The starting design is a helical minibinder of 88 residues, and it has no well-defined position against its target, arsenate reductase from Campylobacterota. All structures and binding outcomes described here are computational estimates, and none has been measured.

The target has the sequence: MIKVYGIKNCGSVKKALHFLEEHKIQYEFIDFKKTPPSQEELELWLKTIPLTTLCNHKGTTYKKLGLKDKNLSQEEIKDYLLKEPTLIKRPVISTPNETIVGFDLEKYEKMQW

The starting binder has the sequence: MSKKEQLIEILEKARDVIYKKLEAKPDKNVRIALEDSERKIERLKNDEIPEKEVQEIIEDMYDMFGQFVDFNDAEEDVSDQLFKLASQ

Computed backbone of the complex, before any changes:
């Protein structure tokens, strides 16, 4: 089962869902704000996705929390992602074969769904 | 002025700024941003977005602007307005 994690009104998430629906790919949408990722889910994603890629350092939450100035360790950044899911770059798409982050049409077209 | 009404006003400025950026140099990502801004404005004006979801739209628009490089003053002003609104 393909899982799409994100925020309902995120443009990148909407584009990803539109692609999946147009290609008749079944998925489950998981709203980060209603169902934050578990530590186990985060660790699974981090097996293939760098922490620096997964963290949305250009977003409003990152700026509001002042994280650039806090000199955080990798473990501290992981803890922040669990507590503040809006720090996680969107969408996160988990397939049986891989986990990908963000909307990338060229990647989507080459993937085996 | 409500948060939704403030957002509509800022998005109209964003659309104009993005349109000028697209005119100066055609760019697929800039065109996507223009189309996204126009859709957000239309949906907000048509009451298709509940008030409780307005914050998410502000944050999404801010993130989209963060993907642009080489901001001019007008683009930076829009980005600053979005952040201020997101922080209320």
């Amino acid at each position: 089962m393909i899982k799409v994690y994100g925020i309902k009104n995120c443009g990148s998430v909407k584009k990803a869902l539109h692609f999946l629906e147009e290609h008749k790919i079944q998925y489950e949408f998981i709203d980060f704000k209603k169902t934050p990722p578990s530590q186990e889910e985060l660790e699974l994603w981090l097996k293939t996705i760098p922490l620096t890629t997964l963290c949305n350092h250009k977003g409003t939450t990152y700026k509001k929390l002042g994280l650039k100035d806090k000199n955080l360790s990798q473990e501290e950044i992981k803890d922040y992602l669990l507590k503040e899911p809006t720090l996680i770059k969107r969408p996160v798409i988990s397939t049986p074969n891989e986990t990908i982050v963000g909307f990338d049409l060229e990647k989507y077209e080459k993937m085996q769904w | 002025m409500s948060k939704k009404e403030q957002l509509i006003e800022i998005l109209e400025k964003a659309r104009d700024v993005i349109y000028k950026k697209l005119e100066a140099k055609p760019d697929k990502n800039v065109r996507i941003a223009l189309e996204d801004s126009e859709r957000k404005i239309e949906r907000l004006k048509n009451d298709e977005i509940p008030e409780k979801e307005v914050q998410e739209i502000i944050e999404d628009m801010y993130d989209m602007f963060g993907q642009f490089v080489d901001f001019n003053d007008a683009e930076e002003d829009v980005s600053d307005q979005l952040f201020k609104l997101a922080s209320q």

Each step makes one or more mutations in the best binder so far, called the reference, and only a variant predicted to bind better replaces it. Mutations always refer to the binder, and target residues are identified as such.

The first step is F83A, in helix 4, where the uncertain pose leaves the phenylalanine without assignable contacts. According to the prediction, the mutation makes the binder worse at holding the target. The variant cannot be placed reliably either, so no contact explains the decline, and F83 stays.

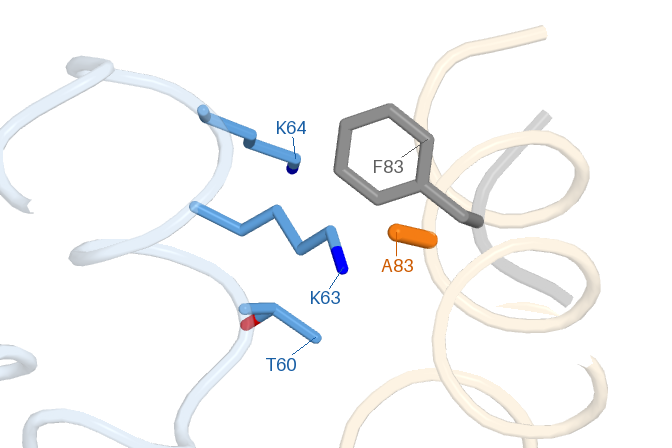
F83A is shown near target T60, K63 and K64, with the old side chain in gray, the new one in orange and target residues in blue. The close-ups each come from a single predicted structure, whose polar contacts are dashed; the text counts only contacts that most of the models share.

A86S adds a hydroxyl to another helix 4 residue whose contacts cannot be assigned. In predicted binding, this variant is improved, and it becomes the reference. The binder now adopts a defined pose, with the backbone of S86 hydrogen bonding to target K64. Alanine has the same backbone, so the serine may act indirectly, perhaps by adjusting the end of the helix.

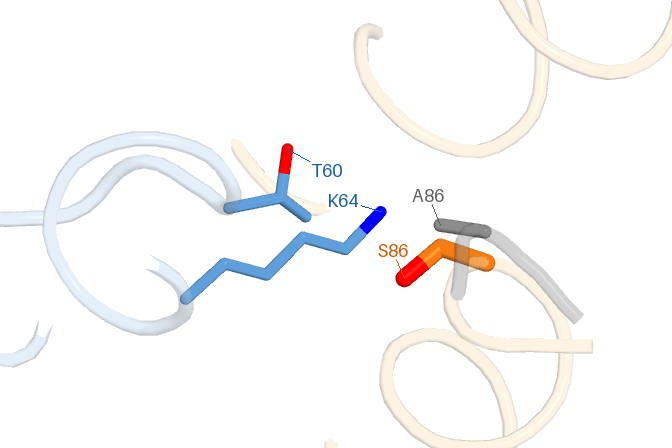
A86S is shown with target T60 and K64.

In helix 2, I32M replaces an isoleucine that rests against target K15 and F103. The modelled variant looks like neither a better nor a worse binder than the reference, and is set aside. Methionine meets the same residues, suggesting that either hydrophobic side chain serves. Elsewhere, binder D36 gains a salt bridge to target K15, while binder E56 loses its packing against target N9.

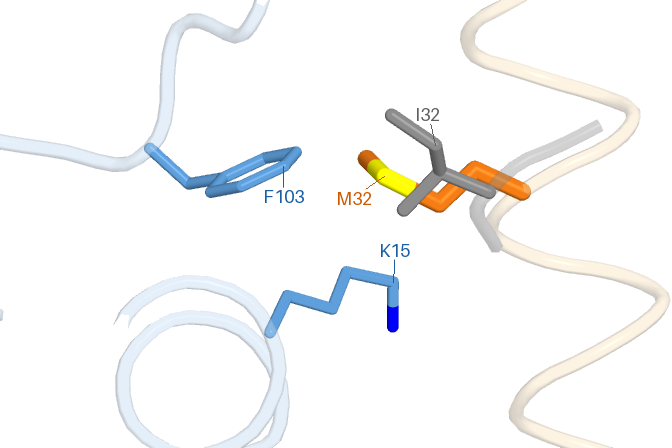
I32M is shown with target K15 and F103.

F83Y adds a hydroxyl to a ring that lies against target T60, K63 and K64 in the reference. The binder carrying it is predicted to underperform the reference, and F83 is retained. The pose becomes uncertain again. In this background, a polar group may be hard to accommodate beside the hydrocarbon portions of the lysines.

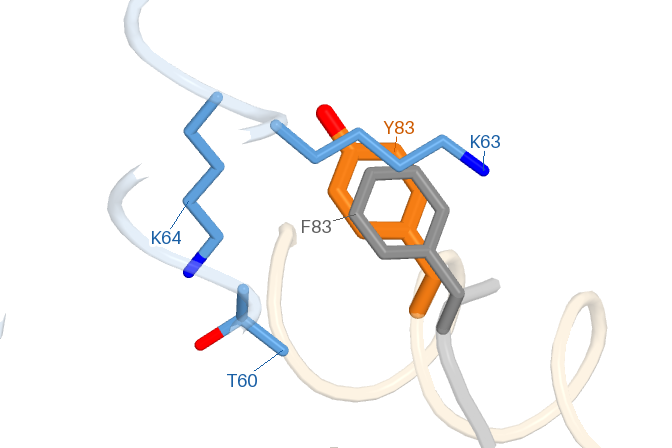
F83Y is shown with target T60, K63 and K64.

Further along helix 4, S87H enlarges a serine that only grazes target K64. The calculation has this mutation weakening the binder's hold on the target, so it is dropped. No reliable pose remains. The histidine ring may be too bulky here, although the serine's faint contact offers little evidence.

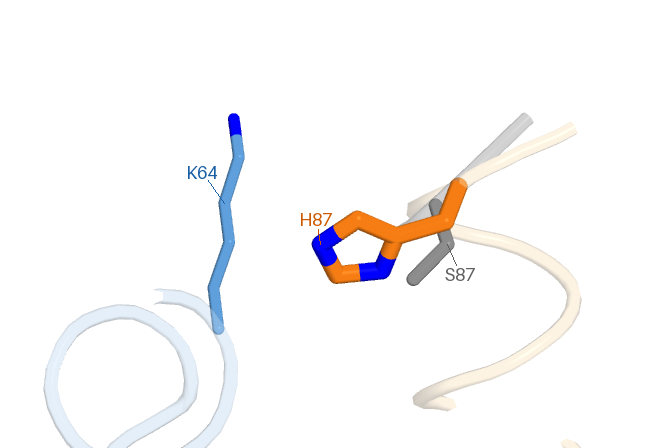
S87H is shown beside target K64.

K40E reverses the charge of a helix 2 lysine in marginal contact with target N9 and G11. Predicted binding is essentially unchanged, and K40 stays. Binder E40 forms a salt bridge with target K14, as does binder D36 with target K15, and binder R39 no longer sits near K15. However, binder K28 loses its salt bridge to target E106, and binder I32 its packing against target K15. These gains and losses plausibly cancel.

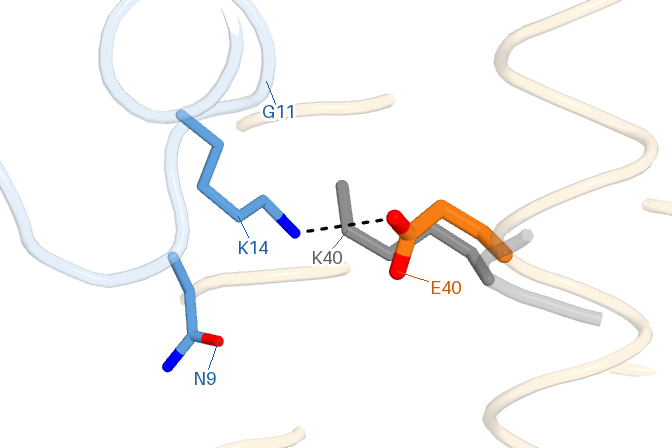
K40E is shown with target N9, G11 and K14.

The next step combines E53K, E56S and D63M in helix 3. Both glutamates hydrogen bond to target N9, and E56 also lies against target I7 and N9 and pairs with target K33. D63 hydrogen bonds to target N56 and the backbone of target T60, and forms a salt bridge with target R90. In the model, the variant looks like a worse binder than the reference and is discarded. It has no settled pose, probably because acidic groups suited to this polar, basic surface are gone, though no single mutation can be blamed.

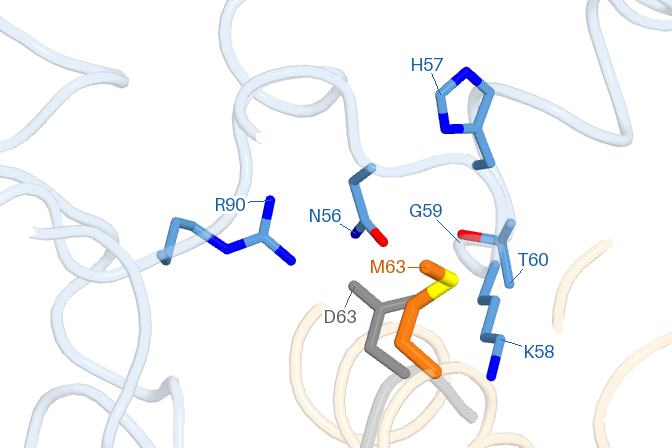
D63M is laid onto the earlier design's pose, near target N56, G59, T60 and R90.

F68H substitutes a smaller, more polar ring for a helix 3 phenylalanine that brushes target S12 and F103. The resulting binder is expected roughly to match the reference, and is not adopted. Histidine makes no persistent contact, and interactions also lapse between binder K28 and target E106, binder E56 and target N9 (packing), and the binder G66 backbone and target K58. The phenylalanine probably contributes little, but the contacts do not explain why the other losses are tolerated.

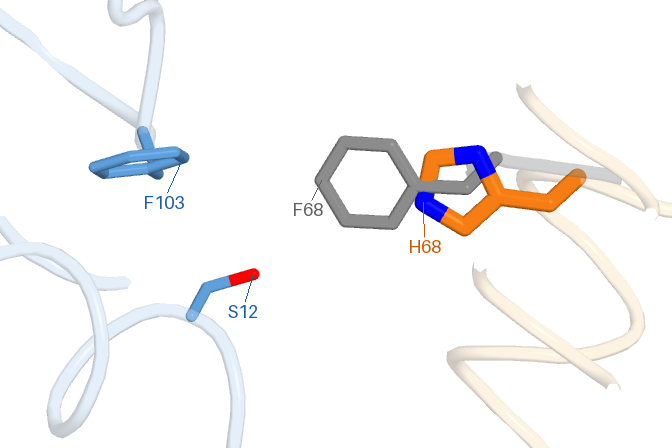
F68H is shown with target S12 and F103.

D60N, D63A and F83Q are made together. Binder D60, in helix 3, sits against target C10 and hydrogen bonds to the backbone of target G11. D63 engages target N56, T60 and R90, and F83 covers target T60, K63 and K64. According to the prediction, these mutations make the binder far worse at holding the target, and none is kept. The defined pose disappears. Losing a polar network and aromatic packing at once is a likely cause, but the individual effects cannot be separated.

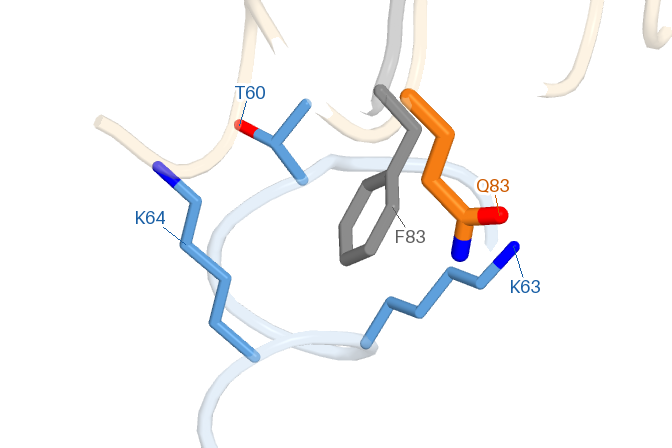
F83Q is laid onto the earlier design's pose, near target T60, K63 and K64.

Another combination joins I32M, Q67N and F68Y. I32 rests against target K15 and F103, whereas Q67, in helix 3, only skims target S12, K58 and K89, and F68 skims target S12 and F103. Computed binding is improved, and the variant becomes the reference. M32 keeps the isoleucine's partners, N67 hydrogen bonds to target N56, and Y68 packs against target S12 while hydrogen bonding to the backbone of target F103.

The surrounding interface also shifts. Binder E35 pairs with target K15, binder K40 bonds to the backbone of target N9, and binder D63 settles against target G59. Binder R39 leaves the vicinity of target K15, and the packing of binder E56 on target N9 and the backbone bond of binder G66 to target K58 are lost. Since I32M alone is neutral, the new hydrogen bonds at positions 67 and 68 are a plausible source of the gain, though neither mutation is isolated.

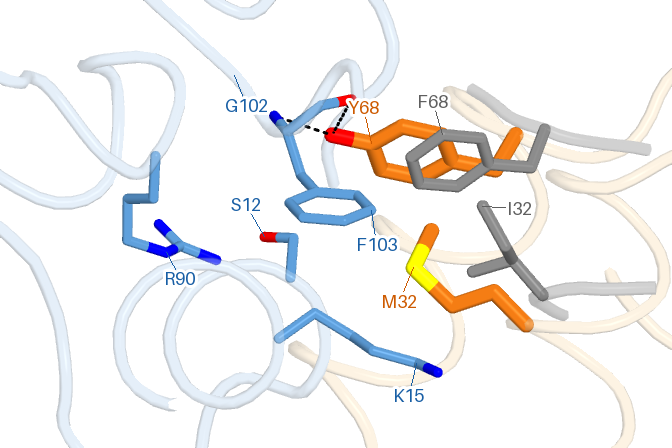
I32M and F68Y are shown with target S12, K15, R90, G102 and F103.

F83Y is now made in this reference, where the phenylalanine lies against target K63 and K64. The variant looks, by prediction, like neither a better nor a worse binder, so F83 remains. Tyrosine packs against the same lysines. The contrast with its earlier result suggests that an interface better anchored elsewhere can accommodate the hydroxyl.

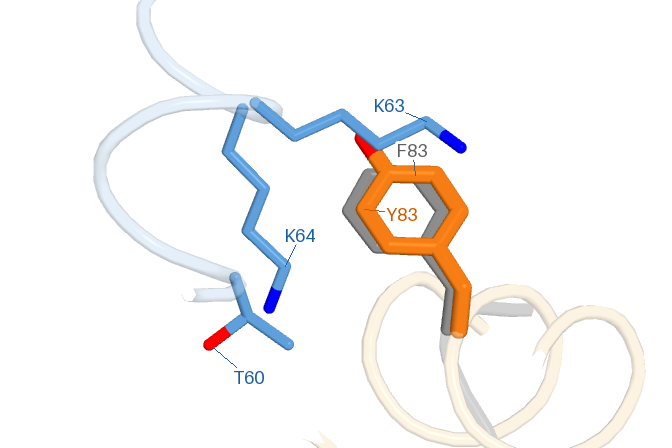
F83Y is shown beside target T60, K63 and K64.

Y68L replaces the tyrosine that contacts target S12 and bonds to the backbone of target F103. The binder carrying leucine is predicted to fall far short of the reference, and Y68 is retained. L68 only grazes target F103, and the contacts of binder E35, K40 and M64 with target K15, N9 and G11, respectively, are lost. Unlike the histidine tolerated earlier, leucine offers neither a flat ring nor a hydrogen-bonding group, which may unseat the neighbouring interface.

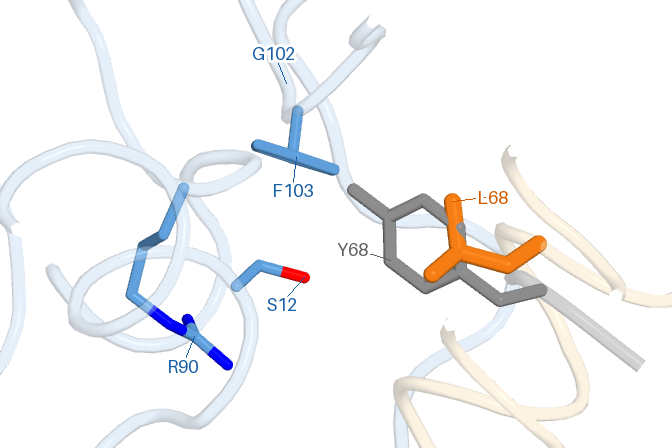
Y68L is shown with target S12, R90, G102 and F103.

D60T changes the aspartate that touches target C10 and hydrogen bonds to the backbone of target G11. The prediction is that this makes the binder far better at holding the target, and the mutation is carried forward. Binder T60 packs against target N9 and C10, and binder E56 regains its packing on target N9, while binder D63 loses that on target G59. A small, neutral, branched side chain may fit this loop more closely and avoid the cost of stripping water from a carboxylate, outweighing the lost hydrogen bond.

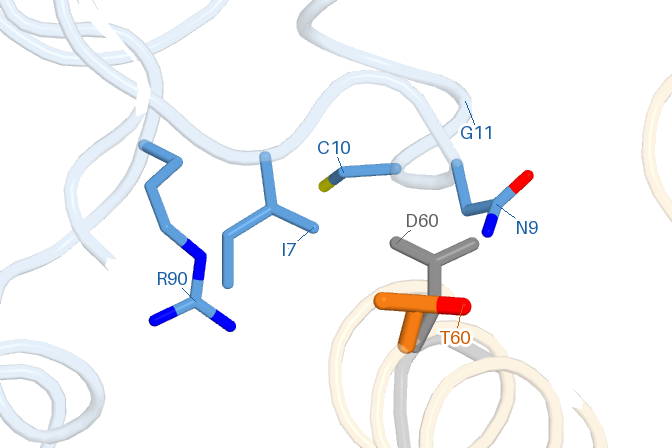
D60T is shown with target I7, N9, C10, G11 and R90.

In helix 2, R39E reverses the charge of an arginine with no lasting target contact. In modelled binding, the variant is improved, and it becomes the reference. E39 forms a salt bridge with target K14, although binder K40 now lies near that same positive charge. The likely benefit is charge complementarity, obtained here without the losses that accompany the K40E bridge to the same lysine.

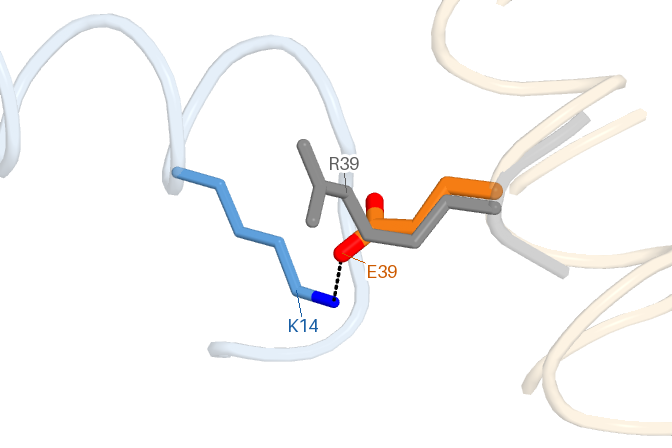
R39E is shown beside target K14.

M32I restores the original residue where methionine lies against target K15 and F103. This variant looks no better or worse than the reference in the calculation, so M32 stays. Isoleucine keeps the same partners. Binder K28 pairs with target E106 and binder D63 gains a hydrogen bond to target T60, while binder T60 loses its packing against target N9. The two side chains again appear interchangeable.

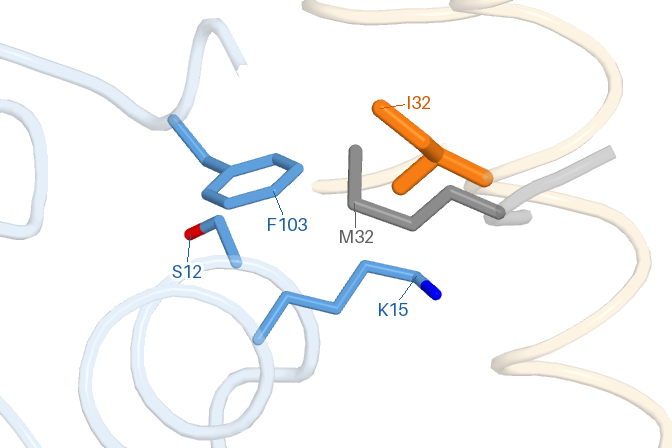
M32I is shown with target S12, K15 and F103.

K40R, R43M and F83A alter helices 2 and 4 together. K40 bonds to the backbone of target N9, K40 and R43 both lie near the like-charged target K14, and F83 covers target T60, K63 and K64. This binder is expected to underperform the reference by a wide margin and is discarded.

R40 behaves like the lysine, M43 has no stable contact, and A83 reaches only target K63. Binder E35 and E39 lose their salt bridges, and binder E59 trades packing on target T60 for a bridge to target K33. New packing of binder T60 on target I7 and binder Y62 on target K58 does not compensate. Loss of the ring is a reasonable suspect, given the earlier F83A result, but this step does not isolate it.

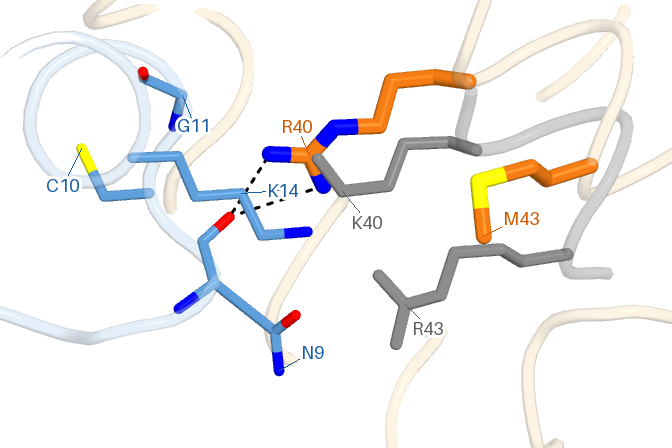
K40R and R43M are shown with target N9, C10, G11 and K14.

D36M places a longer, nonpolar side chain where a helix 2 aspartate lightly touches target G11. According to the prediction, it makes the binder much worse at holding the target, and D36 is kept. The variant cannot be positioned with confidence. So faint a contact does not explain so large an effect, though a short acidic residue may suit the space near target G11 and K15.

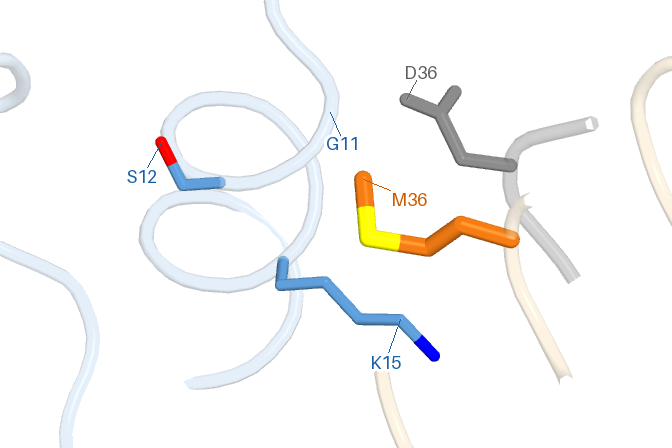
D36M is shown with target G11, S12 and K15.

R43M, made alone, removes a positive charge close to target K14. Predicted binding is about the same, and the mutation is not adopted. Methionine merely brushes that lysine, suggesting that the repulsion costs little and that R43M by itself does not account for the decline seen with K40R and F83A.

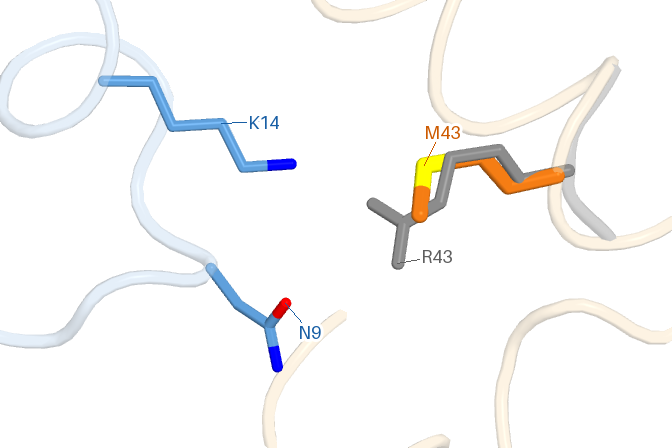
R43M is shown with target N9 and K14.

The best design overall carries I32M, R39E, D60T, Q67N, F68Y and A86S. It is predicted to bind far better than the starting design, through a confidently modelled interface.

Its sequence is: MSKKEQLIEILEKARDVIYKKLEAKPDKNVRMALEDSEEKIERLKNDEIPEKEVQEIIETMYDMFGNYVDFNDAEEDVSDQLFKLSSQ

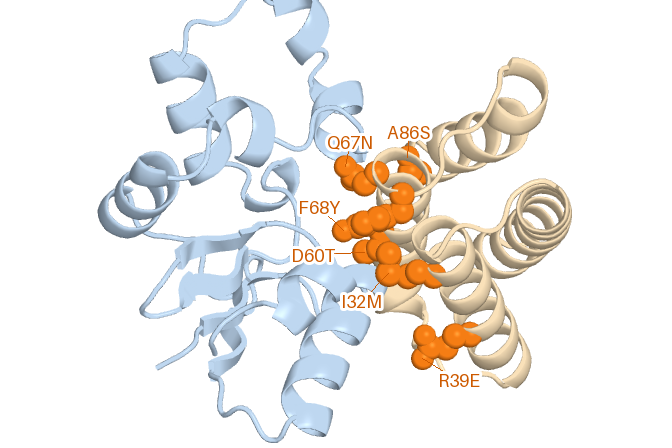
The final complex is shown with the target in pale blue, the binder in pale orange and side chains that differ from the start as orange spheres.

Against this target, the predictions favor a binder whose helix 3 combines close packing with well-placed polar groups. Threonine is strongly preferred to aspartate at position 60, against target N9 and C10, and tyrosine to leucine at 68, against target S12 and F103. Binder E53 and E56 engage target N9, E56 and D63 pair with target K33 and R90, and D63 and N67 bond to target N56, although these residues are tested only in combinations.

On helix 2, the predictions favor glutamates at 35 and 39, opposite target K15 and K14, aspartate at 36, and either isoleucine or methionine at 32. On helix 4, they favor serine at 86 and an aromatic ring at 83, most dependably phenylalanine, against target K63 and K64. They argue against methionine at 36, leucine at 68, histidine at 87, removing the ring at 83, and stripping several acidic residues from helix 3 at once.